# Mutations in a nanobody directed at a DUF3990 domain-containing protein

The target was a DUF3990 domain-containing protein from the Bacillus cereus group.

Target sequence: MKINLYHRASKEKAESIMKNGFRLPDESGRWGKGIYFATTDNWQISSFGDTVIKAVVDSSDILSRKYELIARDYDLDLEEPEGYTHMDEFVTRILRYKGIAIDYENNEYEDIEVCIYDTSVLLGIQILSCG

Starting nanobody sequence: EVQLVESGGGLVQPGGSLTLSCAASGFTISSYAMAWYRQAPGKKRELVAGVNTDGYTSYMDSVKGRFTISRDNAKNSVYLQMNSLRAEDTAVYYCAAFLVNRIGELNDYWGQGTLVTVSS

Predicted starting complex, target first:
């Protein structure tokens, strides 16, 4: 099943991504060294200057888990979400998946965060028009 | 009933060695990725080492070269050989088993833990 992914970047960064593709960062985010996406593009309707990049991934490449179960596993805070910066090693080396989808189950927003550890799984990369 | 039971923990001097064992019952580990985690007092639980179903292993940087994870599917058991132990390795060590189902959801089992204390 194909999943739409949305990434916000500066215009300059988005143009570099379109020319060169996504590059894995040197620094770890809260779920490891990867590219972070949302599954919707409605994060900030009034966000000025933001460029949105759409990509597609096959769900068979992505592990899914609810945040509360990860928090139990790693003793994380349930109310102020934290992370585990070595999650990339667990997901890619132990489970051999290319990314992880974390469902925060927050009713304020659709709140699924996807961290991609292998950029080769990202397809159909395009900049969305500002509307 | 599904259980993971750790054993082999204890008090050891710096530079010493211990072998931790994890015996599984109520399921077979052959289809599961297996891992050791640890949690020191006041710290978050962290992945120490893992071994997948094909036998590939991964280790946290601080234990590479000192710890070795292995699995024995015939004995339904997983081991952690810990060498050159340091005070910072003091923690409760947990065995965990992981299976990803057909829809991509992670399922897991956890043991109760075994205490390792490294102190002179």
């Amino acid at each position: 099943m194909k999943i739409n992914l949305y990434h916000r970047a500066s215009k300059e960064k988005a143009e570099s991504i379109m020319k060169n593709g996504f590059r894995l960062p040197d620094e770890s985010g809260r779920w490891g060294k990867g590219i972070y996406f949302a599954t919707t593009d409605n994060w900030q309707i009034s966000s000025f200057g933001d460029t949105v990049i759409k990509a597609v991934v096959d769900s068979s490449d992505i592990l899914s888990r609810k945040y509360e179960l990860i928090a139990r596993d790693y003793d994380l805070d349930l109310e102020e979400p934290e992370g585990y910066t070595h999650m990339d090693e667990f997901v890619t080396r132990i489970l051999r998946y290319k990314g992880i989808a974390i469902d925060y189950e927050n009713n304020e927003y659709e709140d699924i965060e996807v961290c991609i550890y292998d950029t080769s799984v990202l397809l159909g990369i395009q900049i969305l028009s500002c509307g | 009933e599904v259980q993971l039971v750790e054993s082999g923990g204890g008090l050891v001097q710096p530079g010493g060695s211990l072998t931790l064992s994890c015996a599984a019952s109520g399921f077979t580990i052959s289809s599961y990725a297996m891992a050791w985690y640890r949690q020191a007092p006041g710290k978050k639980r962290e992945l120490v080492a893992g071994v997948n179903t094909d036998g590939y292993t991964s280790y946290m940087d601080s234990v590479k070269g000192r710890f070795t994870i292995s699995r024995d599917n015939a004995k339904n058991s997983v081991y952690l050989q810990m060498n050159s132990l340091r005070a910072e390795d003091t923690a409760v060590y947990y065995c965990a088993a992981f299976l990803v189902n057909r829809i991509g959801e992670l399922n897991d089992y956890w043991g109760q833990g075994t205490l390792v204390t490294v102190s002179s």

All structures and outcomes were computed rather than measured, and real binding may differ.

## 1. L106→F and D108→L

In the binder's CDR3 (numbered sequentially), L106 lay against target L63, R65 and F90, while D108 formed salt bridges with target R65 and R72. With both mutations in place, predicted binding was much weaker than for the starting design, which remained the reference. No reliable pose emerged. Crowding at 106 or the lost charge at 108 could have been responsible.

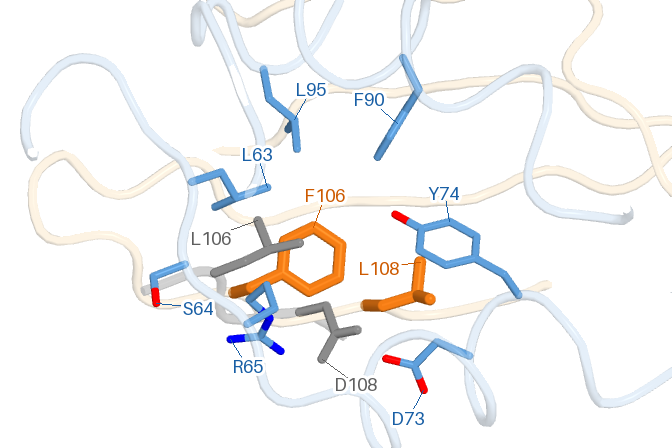
L106→F and D108→L near target L63, R65 and F90, with old side chains gray, new ones orange and target residues blue. Throughout, dashed lines are the polar contacts of just the one model drawn; the discussion ignores those that don't recur across predictions.

## 2. G50→E and Y56→L

In CDR2, G50 grazed target I94 and Y56 grazed target R96. Together, the mutations were expected to weaken the complex greatly. The binder could not be placed with confidence, perhaps because glutamate brought bulk and charge beside the nonpolar target I94, although neither mutation was tested alone.

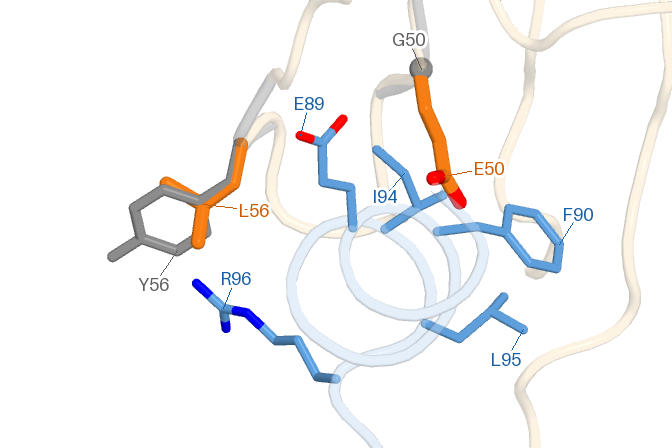
G50→E and Y56→L laid onto the reference pose, near target I94 and R96.

## 3. G104→P

The backbone of G104, in CDR3, hydrogen-bonded to target S64. Built from the reference, the proline variant was predicted to be the weaker binder. Its pose was uncertain. Proline lacks an amide hydrogen and restricts the main chain, and either property could have disturbed this backbone pairing.

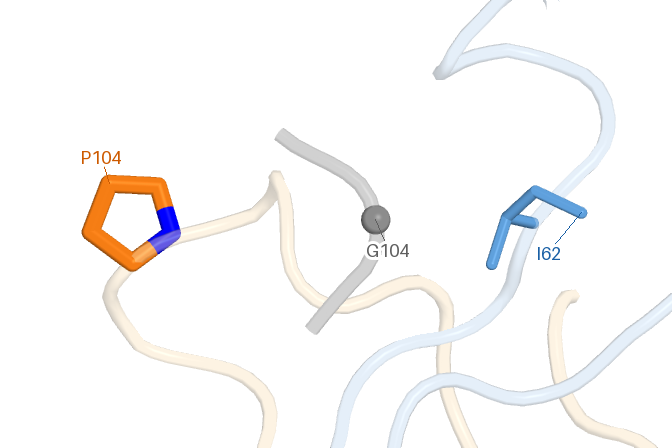
G104→P laid onto the reference pose, beside target I62.

## 4. L106→I

Besides touching target L63, R65 and F90, binder L106 made backbone hydrogen bonds to target S64 and R65. With isoleucine in place, modelled binding was stronger, and this variant became the reference. I106 retained target L63 and R65, exchanged F90 for L95 and lost the bond to S64. Branching nearer the backbone may have fitted this largely nonpolar patch better.

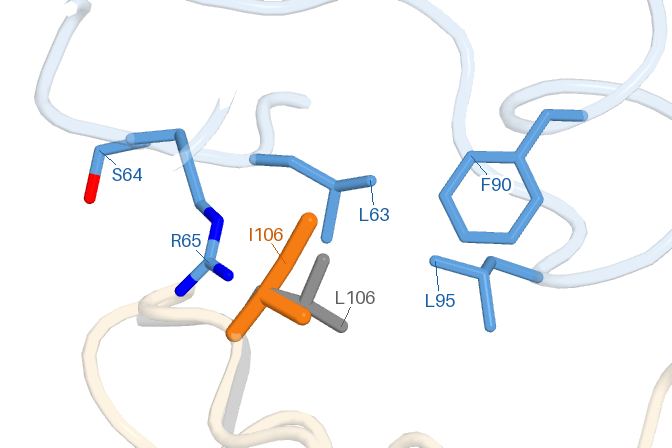
L106→I among target L63, S64, R65, F90 and L95.

## 5. Y56→D

In the new reference, Y56 of CDR2 rested on target R96. Its replacement by aspartate was expected to weaken the complex substantially. The pose shifted, and D56 found no lasting partner. Aspartate might seem a natural match for arginine, but here its charge apparently did not compensate for the lost ring.

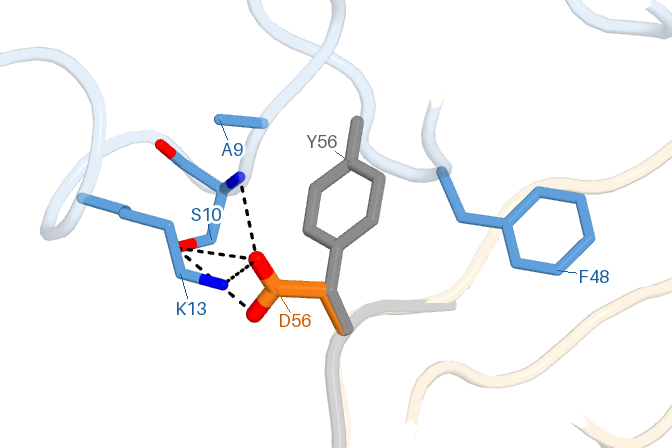
Y56→D near target A9, S10, K13 and F48, with the old binder laid onto the new pose.

## 6. N52→D and S58→V

Within CDR2, N52 lightly touched target I94 and R96, and S58 lay against target R93. The double variant was predicted to bind far more weakly than the reference. It had no dependable pose, so the contacts could not distinguish a cost of added charge at 52 from one of branching at 58.

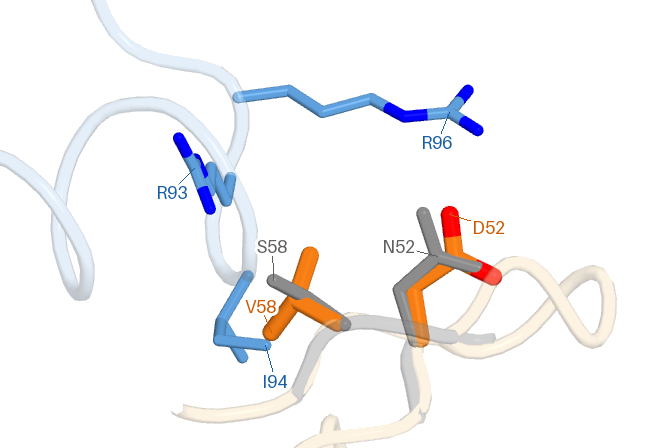
N52→D and S58→V laid onto the reference pose, near target R93, I94 and R96.

## 7. Y56→S, S58→H and V100→P

Binder Y56 and S58 contacted target R96 and R93, respectively, while V100 of CDR3 sat against target L63, L95 and Y97. With all three mutations, computed binding was much weaker. No convincing pose was found. Loss of the tyrosine ring, a poorly fitting histidine or a proline-distorted CDR3 could each have contributed.

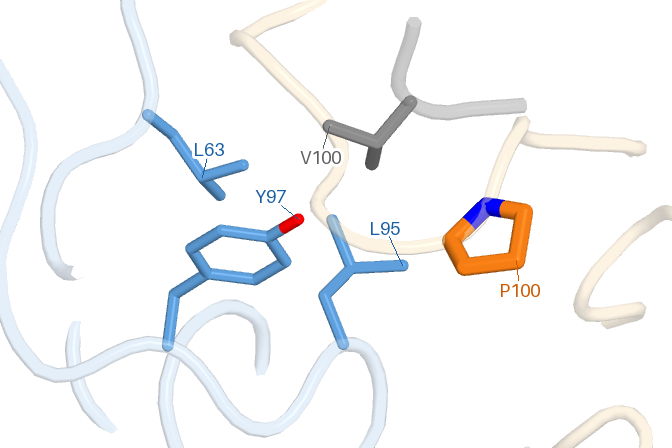
V100→P laid onto the reference pose, near target L63, L95 and Y97.

## 8. G50→W and I106→F

Binder G50 only brushed target I94, whereas I106 nestled against target L63, R65 and L95. The two aromatic replacements were expected to destabilize the complex severely. The binder's placement became uncertain, plausibly through crowding. Phenylalanine at 106 had now accompanied two large losses, though always with another mutation.

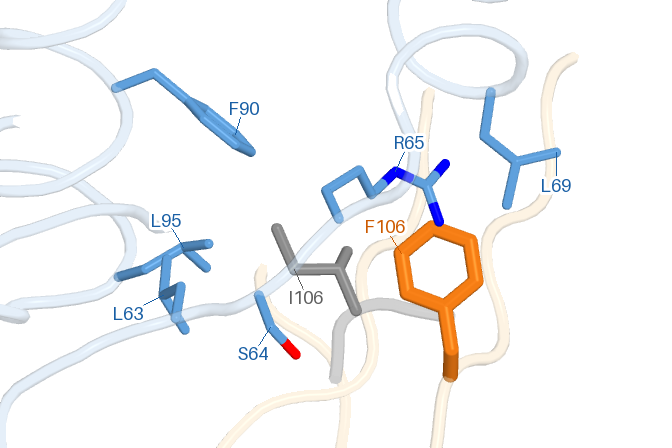
I106→F laid onto the reference pose, among target L63, R65, F90 and L95.

## 9. Y56→D and D108→E

Binder Y56 lay on target R96, and D108 paired with target R65 and R72, close to the like charge of target D73. This variant was predicted to be the stronger binder, and both mutations were carried forward. E108 kept the same charged neighbors, while D56 had no stable contact. The backbone of binder T57 gained a hydrogen bond to target R93, but binder I106 and W110 lost theirs to target R65 and D73.

Since Y56→D alone had fared badly on the same reference, the difference lay with D108→E. The longer side chain may have reached the arginines while letting the rest of the binder settle more favorably.

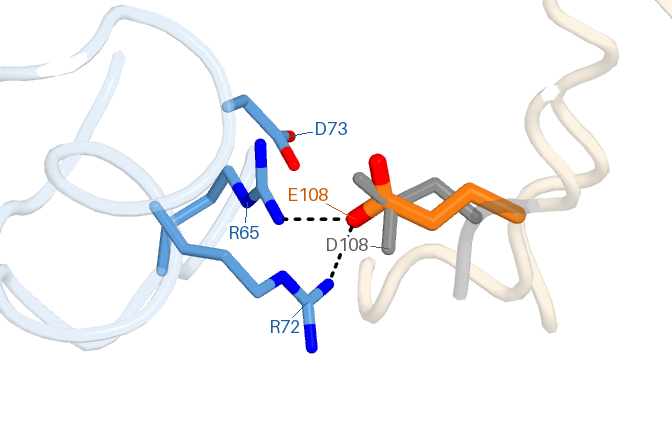
D108→E beside target R65, R72 and D73.

## 10. T53→S, F98→T and E105→Y

Neither T53 in CDR2 nor E105 in CDR3 consistently touched the target, but F98 in CDR3 met target F90. With these mutations in place, predicted binding fell far below that of the reference. The pose was unresolved. Loss of the contact between aromatic rings was the simplest explanation, although it was not isolated.

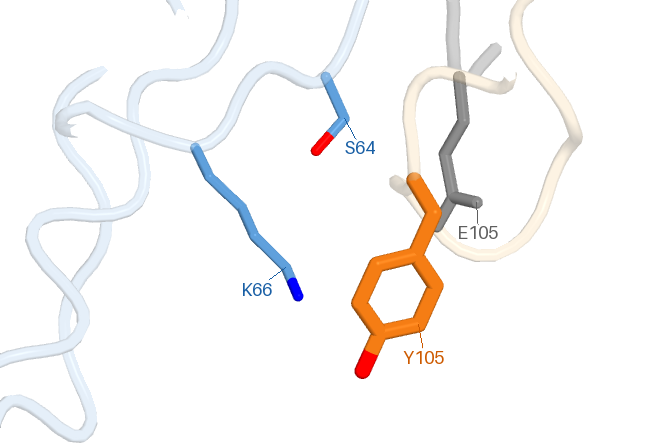
E105→Y near target S64 and K66.

## 11. S58→Y, F98→Y and I106→Q

Binder S58 contacted target R93 and I94, F98 met target F90, and I106 lay against target L63 and R65. The combination was expected to weaken the complex greatly. No trustworthy pose resulted. Polar groups at 98 and 106 may have been costly to bury, or tyrosine too large at 58.

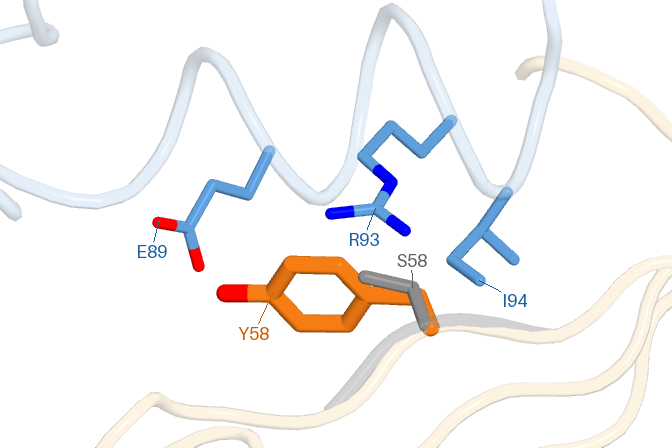
S58→Y laid onto the reference pose, near target E89, R93 and I94.

## 12. T57→D, S58→L and I103→R

In CDR2, the T57 backbone bonded to target R93 and S58 touched target R93 and I94, whereas I103 of CDR3 had no regular partner. The triple variant was modelled as the stronger binder and became the reference. D57 preserved the backbone bond, L58 additionally reached target E89, and R103 made no persistent contact. Binder framework residue M60 also came against target H86. Leucine's broader packing was a plausible source of the gain, but the three effects could not be separated.

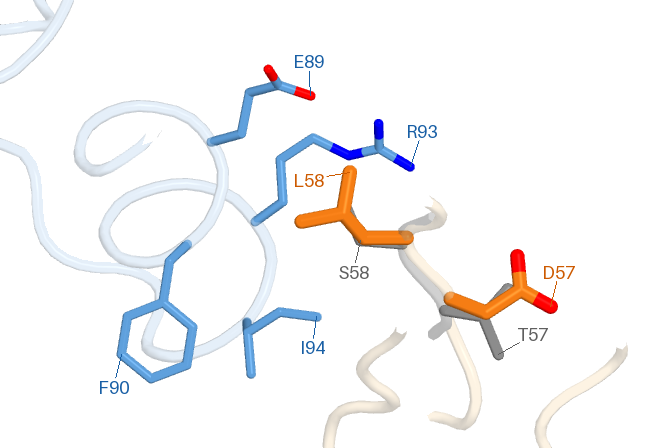
T57→D and S58→L near target E89, F90, R93 and I94.

## 13. G50→R

G50 of CDR2 still made only glancing contact with target I94. With arginine in its place, computed binding was much weaker, and no pose could be assigned reliably. This single mutation suggested that glycine's sparse contacts concealed a tight space, unsuited to a long, charged side chain.

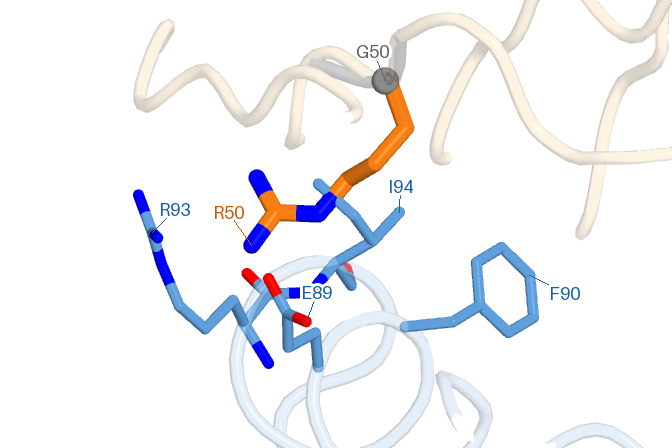
G50→R laid onto the reference pose, near target F90, R93 and I94.

## 14. E108→D

In the reference, E108 of CDR3 formed a salt bridge with target R65 and lay near target D73. Shortening it to aspartate was expected to weaken the complex sharply. D108 paired with target R72 instead and was no longer close to D73. In agreement with variant 9, glutamate's reach seemed to matter more than avoiding the neighboring negative charge.

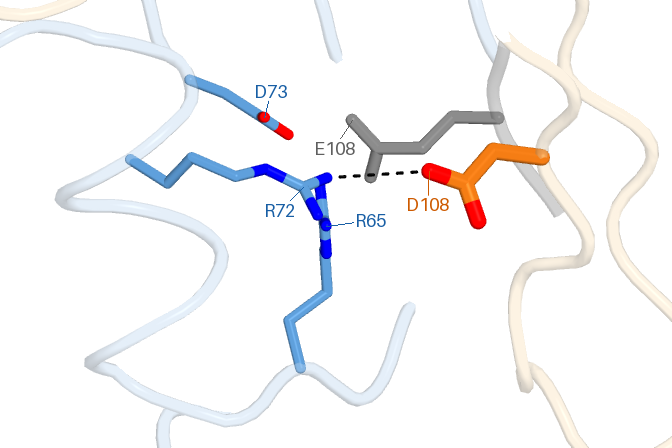
E108→D beside target R65, R72 and D73.

## 15. G50→L, D54→T and D56→P

In CDR2, G50 and D56 both skimmed target I94, while D54 made a salt bridge with target R96. The resulting variant was predicted to be by far the weaker binder. It adopted a different pose, with T54 hydrogen-bonded to target D75, P56 against target D73 and L50 just reaching target I94 and L95. These contacts probably reflected a displaced CDR2, for which any of the mutations could have been responsible.

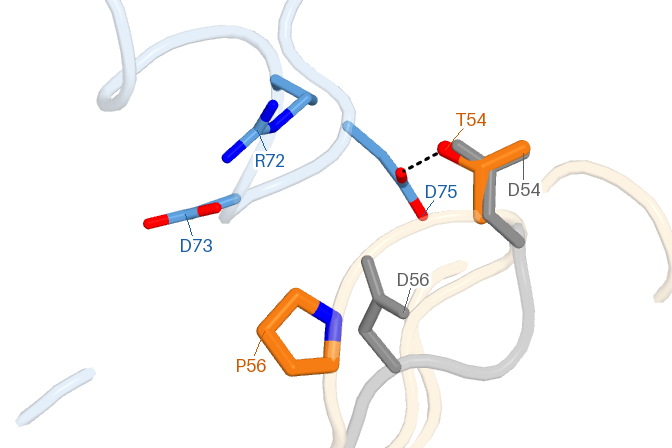
D54→T and D56→P near target R72, D73 and D75, with the old binder laid onto the new pose.

## 16. V100→T and I106→L

In CDR3, V100 touched target L63 and Y97, while I106 now rested only on target R65. With both mutations in place, predicted binding was stronger, and the variant became the reference. T100 gave up target L63 but added a hydrogen bond to Y97, and L106 contacted target R65 and L95. Binder framework residue R45 gained a backbone bond with target Y74.

Threonine resembles valine in shape but carries a hydroxyl, which may have suited the neighboring tyrosine. Since isoleucine had outperformed leucine in variant 4, either the preference at 106 depended on its surroundings or T100 outweighed a cost there.

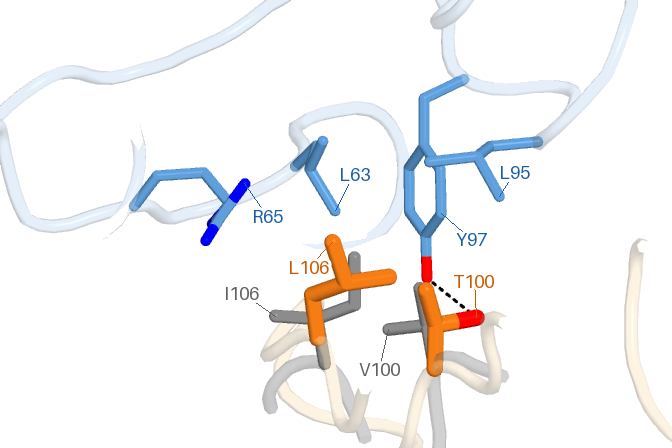
V100→T and I106→L among target L63, R65, L95 and Y97.

## 17. N52→R and D57→E

In CDR2, N52 lay against target I94, and the D57 backbone bonded to target R93. These mutations were expected to leave the complex much weaker and were not retained. No credible pose was obtained. Arginine at 52 may have been crowded or repelled by nearby target arginines, though an effect of E57 could not be excluded.

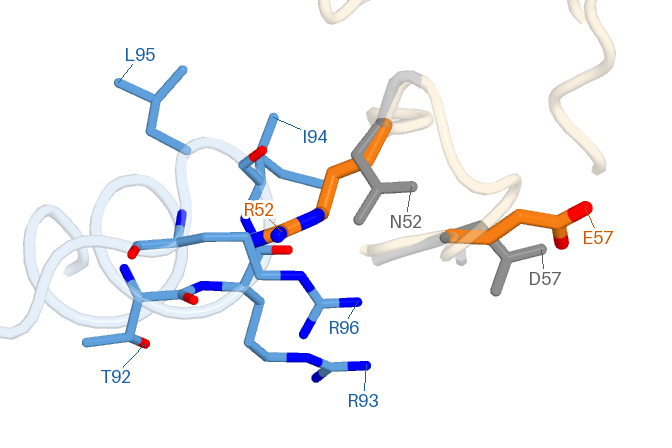
N52→R and D57→E laid onto the reference pose, near target R93, I94 and R96.

## What the predictions favored

Variant 16 was the best overall, with much stronger predicted binding than the starting design. It carried Y56→D, T57→D, S58→L, V100→T, I103→R and D108→E.

Final sequence: EVQLVESGGGLVQPGGSLTLSCAASGFTISSYAMAWYRQAPGKKRELVAGVNTDGDDLYMDSVKGRFTISRDNAKNSVYLQMNSLRAEDTAVYYCAAFLTNRRGELNEYWGQGTLVTVSS

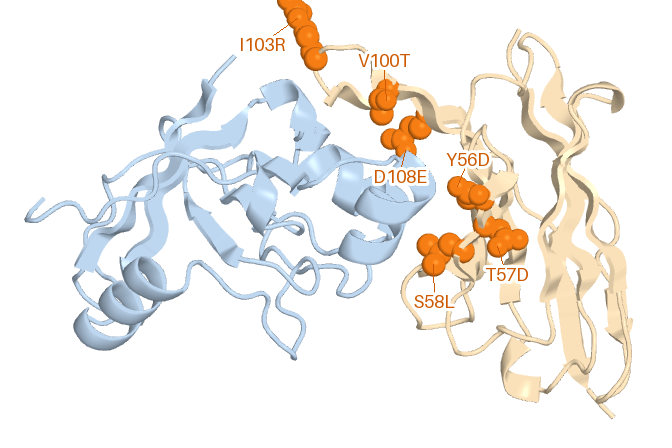
The final complex, with the target pale blue, the binder pale orange and side chains differing from the start as orange spheres.

In CDR3, the predictions most clearly favored glutamate over aspartate at 108, facing target R65, at least alongside binder D56. They also favored leucine or isoleucine at 106 and glycine at 104 for backbone pairing with target S64. The best design set F98 against target F90 and the small, polar T100 against target Y97. In CDR2, it combined glycine at 50, asparagine at 52, a backbone bond from 57 and leucine at 58 along the target helix bearing E89, R93 and I94. Framework residues Y37, Q39, K44, L47 and W110, never varied, engaged target Y74, D75, E82, Y84 and D73, respectively.

The predictions disfavored arginine at 50, proline at 104 and aspartate at 56 without E108. Less certainly, because the evidence came from combined mutations, they argued against other large side chains at 50, either charge at 52, polar replacements at 98, and phenylalanine or glutamine at 106.